Fitting a nanobody to a bacterial glutaredoxin

How can a binder cover small nonpolar side chains while accommodating the charged ones beside them? That is the problem at this site on a glutaredoxin family protein from Burkholderiales, which spans helices, strands and loops.

Target: MKLPLRRLAPLALLVGAVWAGTAMLESFGGERIGREMAGKAQSGDIVMLSSVTCVYCKEARAYFKAHQVPFGECFIEKDAACEAAYRALQAPGTPVLVVKGERQVGFNAERVMQRLRRG

Starting nanobody: QVQLVESGGGLVQAGGSLRLSCAASGRTFNIYLMGWFRQAPGKEREFVAAIQVSGGETYYADSVKGRFTISRDNAKNTVYLQMNSLKPEDTAVYYCAAFGWSGSKRSFLLNLYWGQGTQVTVSS

Structure prediction before any mutation:
């Protein structure tokens, strides 16, 4: 049994609109977090301990740059102080962030923003 | 510039206790982590314990867990290392370390400050 094309078109448009609407809301939500982070973060609030081969470090760096979030970055292979801090924080891998003094293993924008909101 | 002044080292018998102190002074507002490293003769300097300035989370090398306790007095910018159940292999020069940053949004530098060290000697 065939459904007529004219009756399928309203359903396809509705499904497409819902899908496009949810994707747009997710994009605005991500952009809003980045904009809030840029407005709240001060110099020194975000320090990232990285390694030169770290894919997740590249992603975090791109995020901070794209949203003009101030951050500091050091590389454990290039900077003895960075390597010593990395050992002292006892992290399982890179990136390790220090957000207003709080160690965070890996980068998660919501977790960073949650710490910044606590003042 | 940050200055670190250590105290509390000395000679103690195995099984004994010592308490080290490290007072930080100067431009300490950007210090986010403080701790202790140690160096025995002929060995590389090794991590012992650290404490975050914010929130007070602590970290320990496996060799000292359960025996050493790091703590911090926020009002005095001072960290303490309580060393219990000391062993001859704990004999070392203990160095206070402070981790900070300097510079602008575009020119970040991670700074590591060291104290001059205090000798801890554990006799058998």
């Amino acid at each position: 049994m065939k459904l007529p094309l004219r009756r399928l078109a309203p359903l396809a448009l509705l499904v497409g609109a819902v899908w496009a609407g949810t994707a747009m809301l997710e994009s605005f939500g991500g952009e809003r977090i980045g904009r809030e982070m840029a407005g709240k973060a001060q110099s020194g609030d975000i320090v990232m301990l990285s390694s030169v081969t770290c894919v997740y470090c590249k992603e975090a760096r791109a995020y901070f740059k794209a949203h003009q979030v101030p951050f500091g970055e050091c590389f454990i292979e290039k900077d003895a102080a960075c390597e010593a801090a990395y050992r002292a924080l006892q992290a399982p891998g890179t990136p390790v962030l220090v957000v207003k003094g709080e160690r965070q293993v890996g980068f998660n924008a919501e977790r960073v923003m949650q710490r910044l909101r606590r003042g | 510039q940050v200055q670190l002044v250590e105290s509390g080292g000395g000679l103690v018998q195995a099984g004994g206790s010592l308490r080290l102190s490290c007072a930080a002074s100067g431009r300490t507002f950007n210090i986010y982590l403080m701790g202790w490293f140690r160096q025995a003769p002929g060995k590389e300097r090794e991590f012992v314990a650290a404490i975050q300035v914010s929130g007070g989370e602590t970290y320990y090398a496996d060799s000292v867990k359960g025996r050493f306790t790091i703590s911090r007095d926020n009002a005095k910018n001072t960290v303490y290392l309580q060393m219990n159940s000391l062993k001859p292999e704990d004999t070392a020069v203990y160095y206070c370390a402070a981790f900070g940053w300097s510079g602008s949004k575009r020119s970040f530098l991670l700074n590591l400050y060291w104290g001059q060290g205090t000798q801890v000697t554990v006799s058998s």

All structures and outcomes here come from computation, with nothing measured. Numbering runs sequentially along each chain, without an antibody scheme, and residues are the binder's unless marked as the target's. Each mutant is made from, and compared with, the current lead, initially the starting nanobody.

1. How does S54->R + G55->S + L112->V change binding? Prediction: it boosts binding, and this mutant becomes the lead. In CDR2, S54 hydrogen-bonds to target R115 and the target K100 backbone, whereas R54 gives up both bonds and sits near the like-charged target R115. S55 grazes target E102, and V112 in CDR3 keeps leucine's contact with target A81. New packing elsewhere, including L33 on target A88 and F37 on target R87, may explain the gain, but no single substitution can be credited.

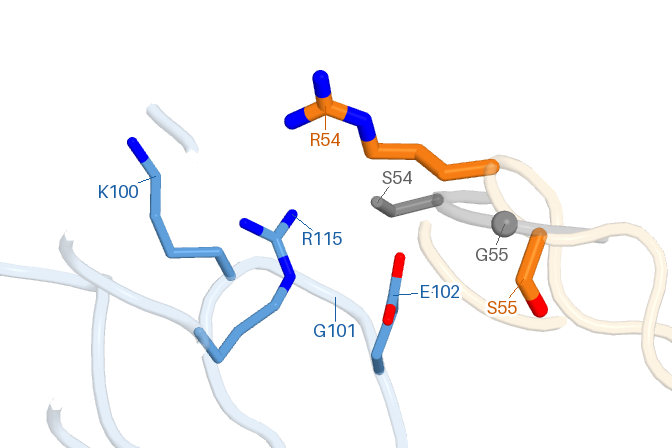
S54->R and G55->S with target K100, G101, E102 and R115, with old side chains in gray, new ones in orange and target residues in blue. In every panel, a dashed line is a polar contact in that particular model; the text goes by what most predictions agree on, which may be fewer bonds.

2. Would N111->S beat the current lead? Prediction: probably not; they would be even. Neither side chain makes steady target contact from this CDR3 position, so the lead stays.

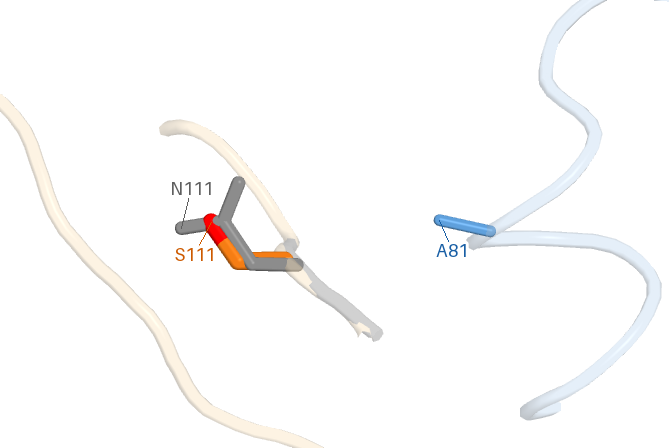
N111->S with target A81.

3. Is F99->L bad news for binding? Prediction: yes, very bad news. F99 in CDR3 lies against target helix residues A84, A85 and A88, and the mutant cannot be placed reliably on the target. A broad ring presumably covers these small methyl groups better than a branched chain does.

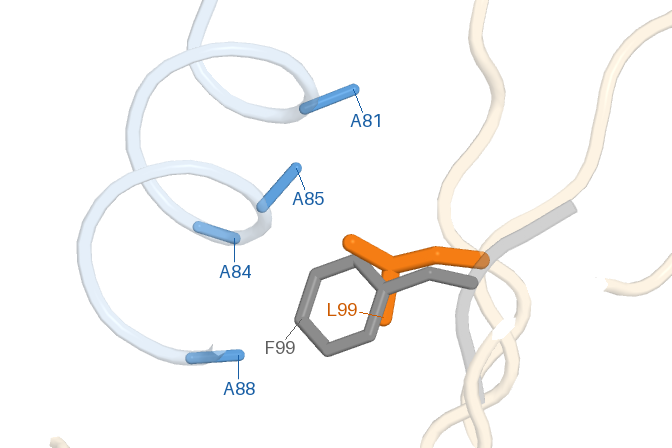
F99->L with target A81, A84, A85 and A88.

4. What is Y32->E + Q52->R + Y59->W likely to do to binding? Prediction: diminish it greatly. No dependable binding arrangement emerges. In the lead, Y32 in CDR1 touches target V98 and G101, Q52 hydrogen-bonds to the target R103 backbone, and Y59 in CDR2 rests on target L89, Q90 and R103. Charge beside a valine, arginine beside arginine, or a larger ring could each be responsible.

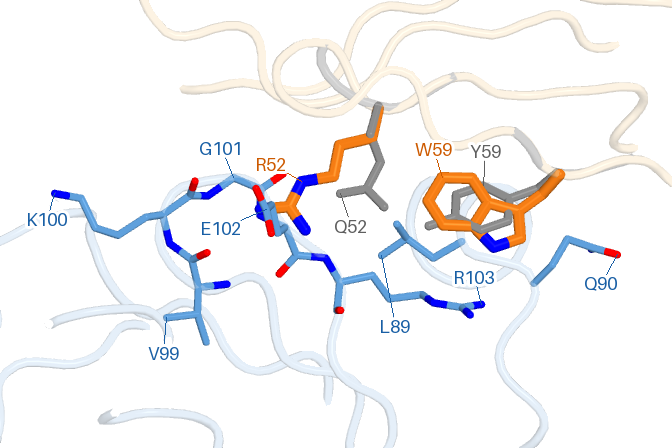
Y59->W and Q52->R, laid onto the earlier pose, with target L89, Q90 and V99 through R103.

5. Would you expect E57->S + Y59->K + W101->T to loosen the binder's hold? Prediction: yes, it loosens. CDR2 loses the salt bridge from E57 to target R103, and K59 keeps only target Q90 among tyrosine's partners. In CDR3, where W101 lies on target G44, T101 hydrogen-bonds to that glycine's backbone and touches target V47. Weaker contact around target R103, whose backbone bond to Q52 also disappears, plausibly outweighs this.

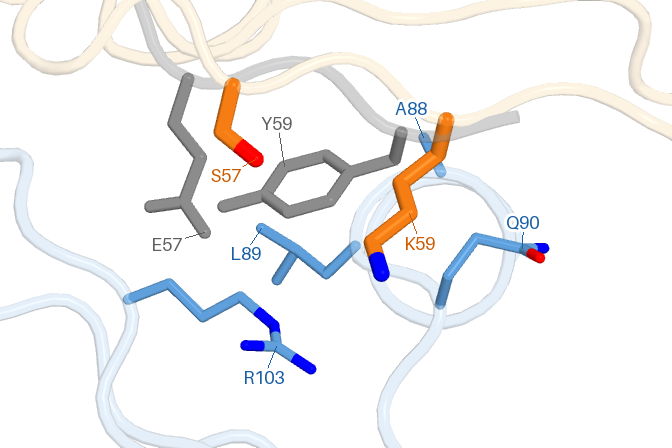
Y59->K and E57->S with target A88, L89, Q90 and R103.

6. Is L33->W + Y59->D + W101->T an improvement on the current lead? Prediction: no, a long step backward. The mutant's placement is uncertain. L33 in CDR1 normally fits against target A88 and L89, where tryptophan may be too bulky, and aspartate offers little of Y59's packing surface. The individual effects cannot be separated.

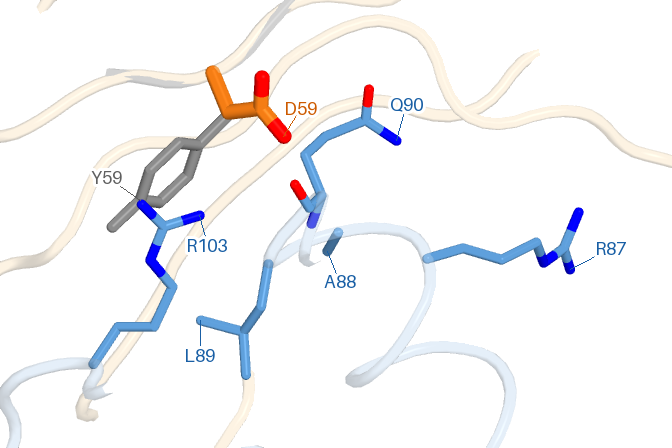
Y59->D, laid onto the earlier pose, with target R87 through Q90 and R103.

7. How does R54->Y + F99->L + F108->V change binding? Prediction: it erodes binding severely, leaving no trustworthy pose. The lead's F108 in CDR3 spreads over target S43, G44, F71 and G72, a span valine probably cannot cover. However, F99->L is damaging enough alone, so this says little about positions 54 and 108.

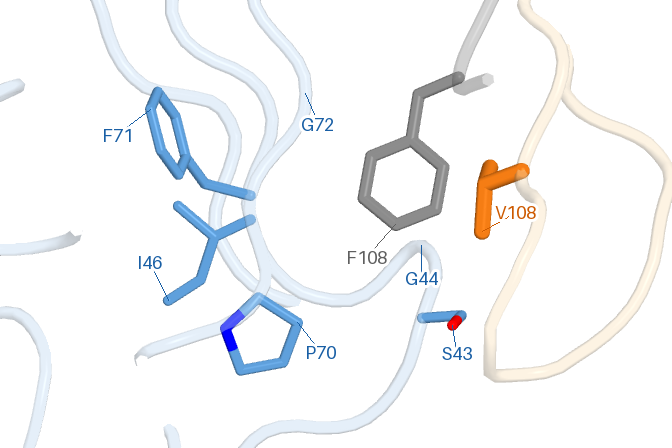
F108->V, laid onto the earlier pose, with target S43, G44, I46 and P70 through G72.

8. Would Y59->V + F99->L + F108->R beat the current lead? Prediction: probably not; it would fall far short. Aromatic rings leave the target's helix, its L89 region and its glycine-rich patch, and no convincing complex forms. Again, F99->L could account for the result by itself.

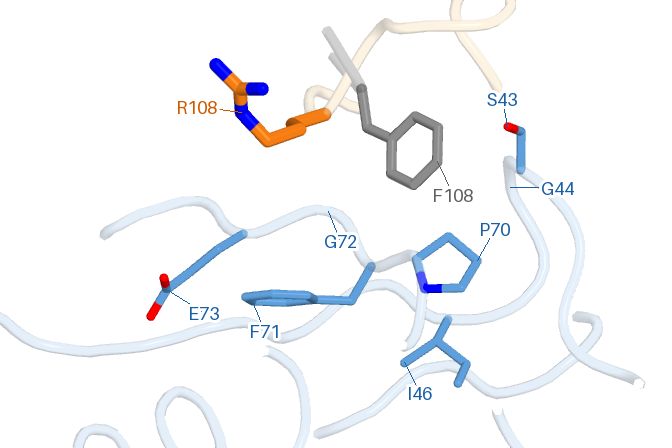
F108->R, laid onto the earlier pose, with target S43, G44, I46 and P70 through E73.

9. Is Y32->F bad news for binding? Prediction: no, it is good news, and this mutant becomes the lead. The ring stays on target V98 but no longer touches target G101. No new contact explains the gain; perhaps the hydroxyl costs more to remove from water than it earns beside a nonpolar valine.

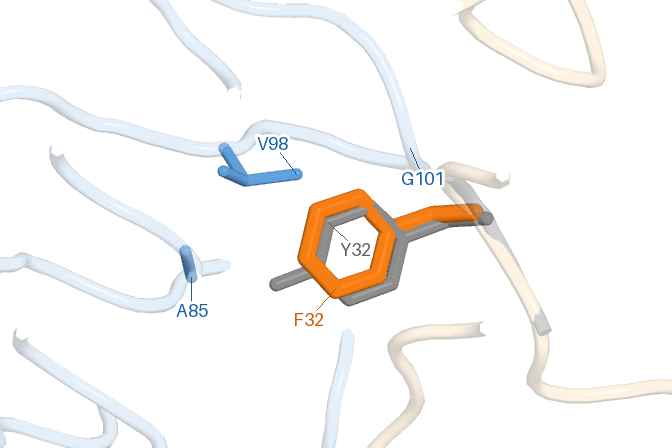
Y32->F with target A85, V98 and G101.

10. What is W101->Y likely to do to binding? Prediction: little or nothing, so the lead stays. In the current lead, W101 touches target G44, V47 and V98 and hydrogen-bonds to the target G44 backbone. Tyrosine retains only the packing on target G44 and V47, which apparently suffices.

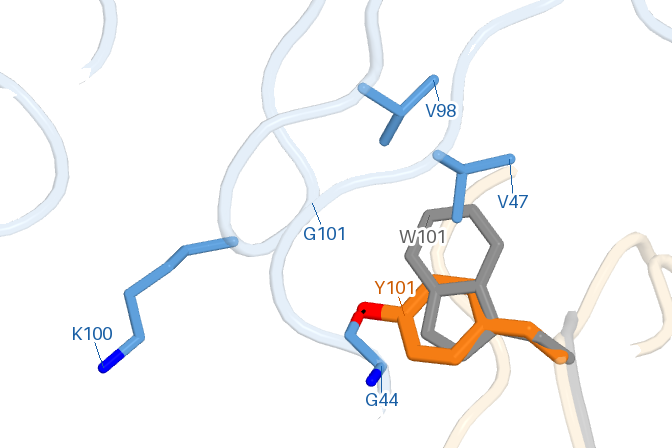
W101->Y with target G44, V47, V98, K100 and G101.

11. Would you expect Q52->L + R54->K + E57->D to loosen the hold? Prediction: no, the hold is about the same, and the lead stays. L52 cannot make glutamine's hydrogen bond to the target R103 backbone, and the shorter D57 loses the salt bridge. K54 settles on target G101, without arginine's close approach to target R115. Relief of that repulsion may offset the losses, or these polar contacts may matter little.

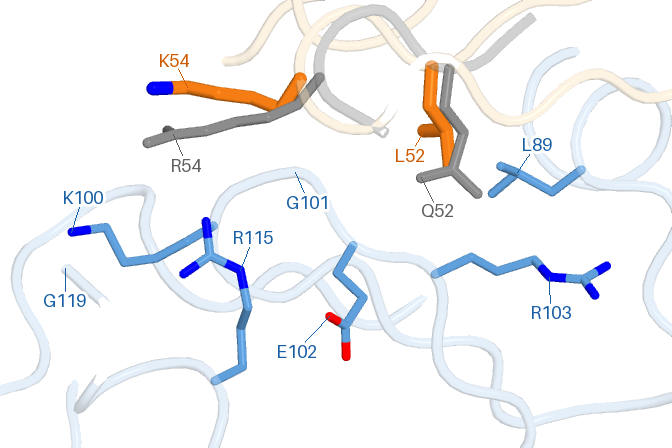
R54->K and Q52->L with target L89, K100 through R103, R115 and G119.

12. Is L33->N + F99->I + F108->L an improvement on the current lead? Prediction: no, a large step backward. N33 only brushes target A88 and L89, I99 keeps only target A85, and L108 has no steady contact. E57's salt bridge also goes. Lost nonpolar coverage is the likely cause, consistent with F99->L, though the blame cannot be apportioned.

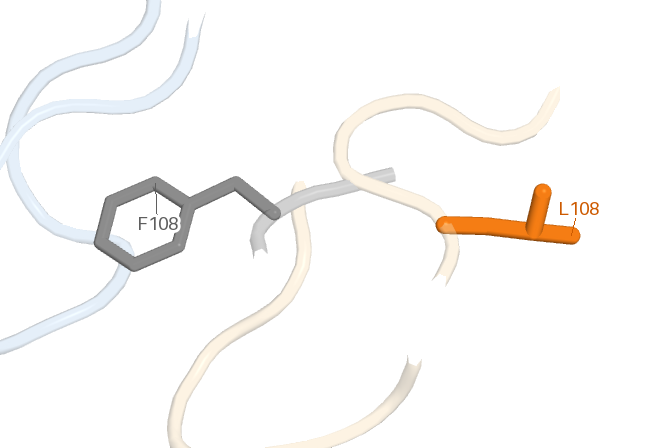
F108->L, with the old binder laid onto the new pose and no target residue near enough to draw.

13. How does A50->M + K105->L + N111->I change binding? Prediction: it erodes binding sharply. M50 in CDR2 still meets target A88, while CDR3 positions 105 and 111 still just skim target S43 and A81, respectively. Elsewhere, L33 loses target A88, framework residues F37 and F47 lose target R87, and R54 nears the like-charged target K100. Methionine may wedge the helix away, although its effect is not isolated.

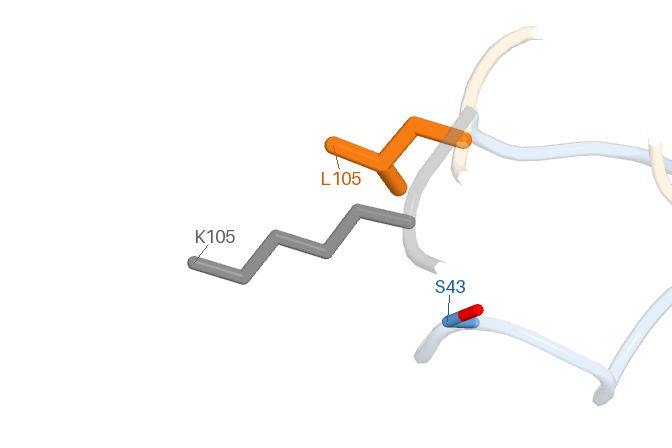
K105->L with target S43.

14. Would G103->S beat the current lead? Prediction: probably not; they would be level. This CDR3 glycine has no steady target contact, and serine only just reaches target S43, seemingly too lightly to matter. The lead stays.

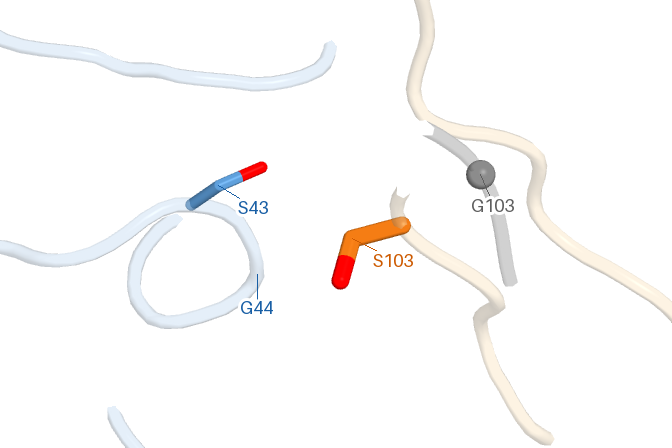
G103->S with target S43 and G44.

15. Is N111->T bad news for binding? Prediction: no, neither good nor bad, so the lead stays. Both side chains merely brush target A81. As with serine, a small polar residue seems acceptable at this edge of the interface.

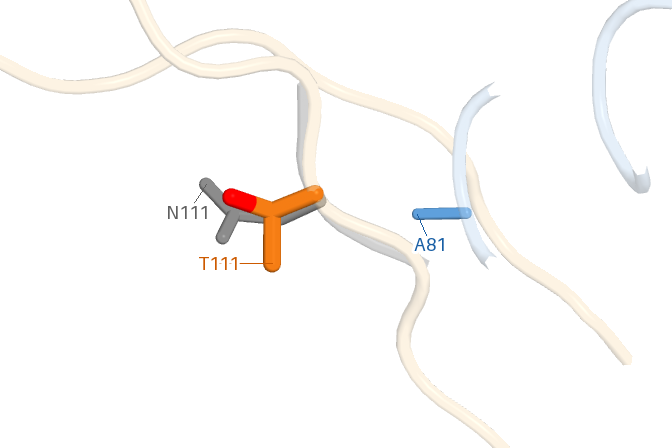
N111->T with target A81.

16. What is L110->G likely to do to binding? Prediction: diminish it greatly. L110 in CDR3 nestles against target C74 and C82, and glycine loses both, while Q52 slips off target E102. Removing the side chain probably uncovers a hydrophobic patch and may also make the loop floppier.

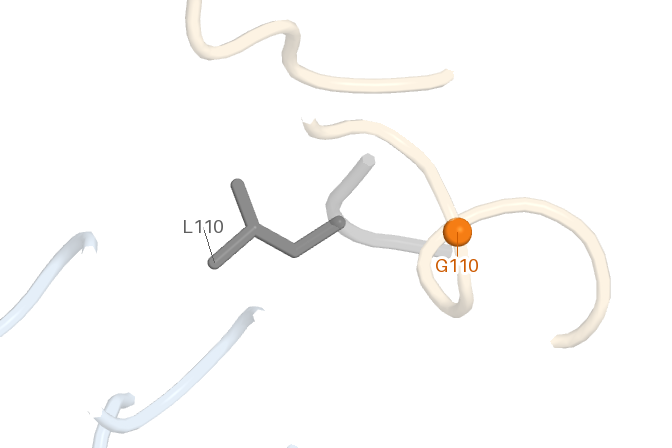
L110->G, with the old binder laid onto the new pose and no target residue near enough to draw.

17. Would you expect K105->L to loosen the hold? Prediction: no, the hold is essentially unchanged, and the lead stays. Leucine trades a glancing contact with target S43 for packing on target P70, with no evident benefit. This suggests that the loss in mutant 13 involves A50->M, N111->I or the combination.

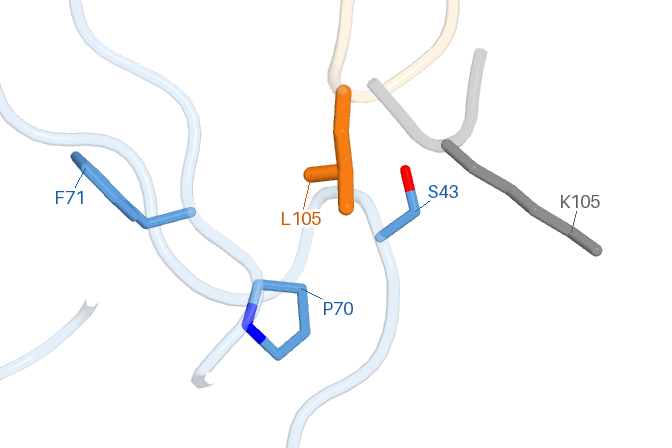
K105->L with target S43, P70 and F71.

The best design overall is mutant 9, carrying Y32->F + S54->R + G55->S + L112->V. It is predicted to bind far better than the starting nanobody, with a confidently modelled interface.

Final nanobody: QVQLVESGGGLVQAGGSLRLSCAASGRTFNIFLMGWFRQAPGKEREFVAAIQVRSGETYYADSVKGRFTISRDNAKNTVYLQMNSLKPEDTAVYYCAAFGWSGSKRSFLLNVYWGQGTQVTVSS

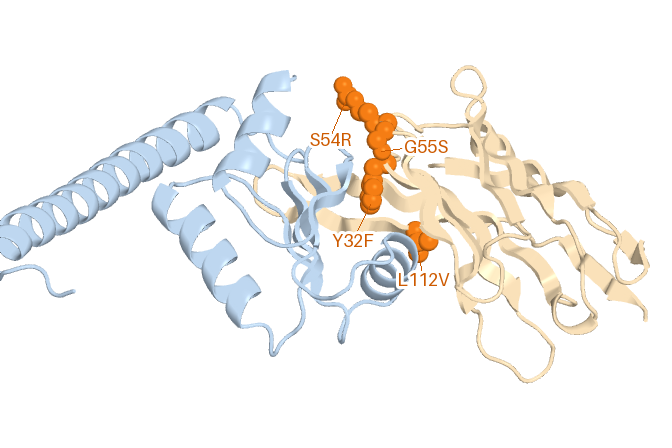
The final complex, with the target pale blue, the binder pale orange and side chains that differ from the start as orange spheres.

What does this target want from a binder? The predictions chiefly favor nonpolar coverage. The clearest cases are F99 on the target's alanine-rich helix, L110 on target C74 and C82, and phenylalanine over tyrosine at position 32, against target V98. Framework F37 and F47 add further cover on the helix.

The predictions also favor keeping L33 and a small A50 by target A88, Y59 across target L89, Q90 and R103, and F108 on the glycine-rich patch, though these positions change only in combinations. Position 101 accepts tryptophan or tyrosine. The polar contacts of Q52 and E57 with target R103 appear negotiable, and peripheral positions 103, 105 and 111 tolerate the single substitutions tried.

Above all, avoid shrinking F99 or L110, and be wary of adding bulk against target A88 or replacing the rings at 59 and 108.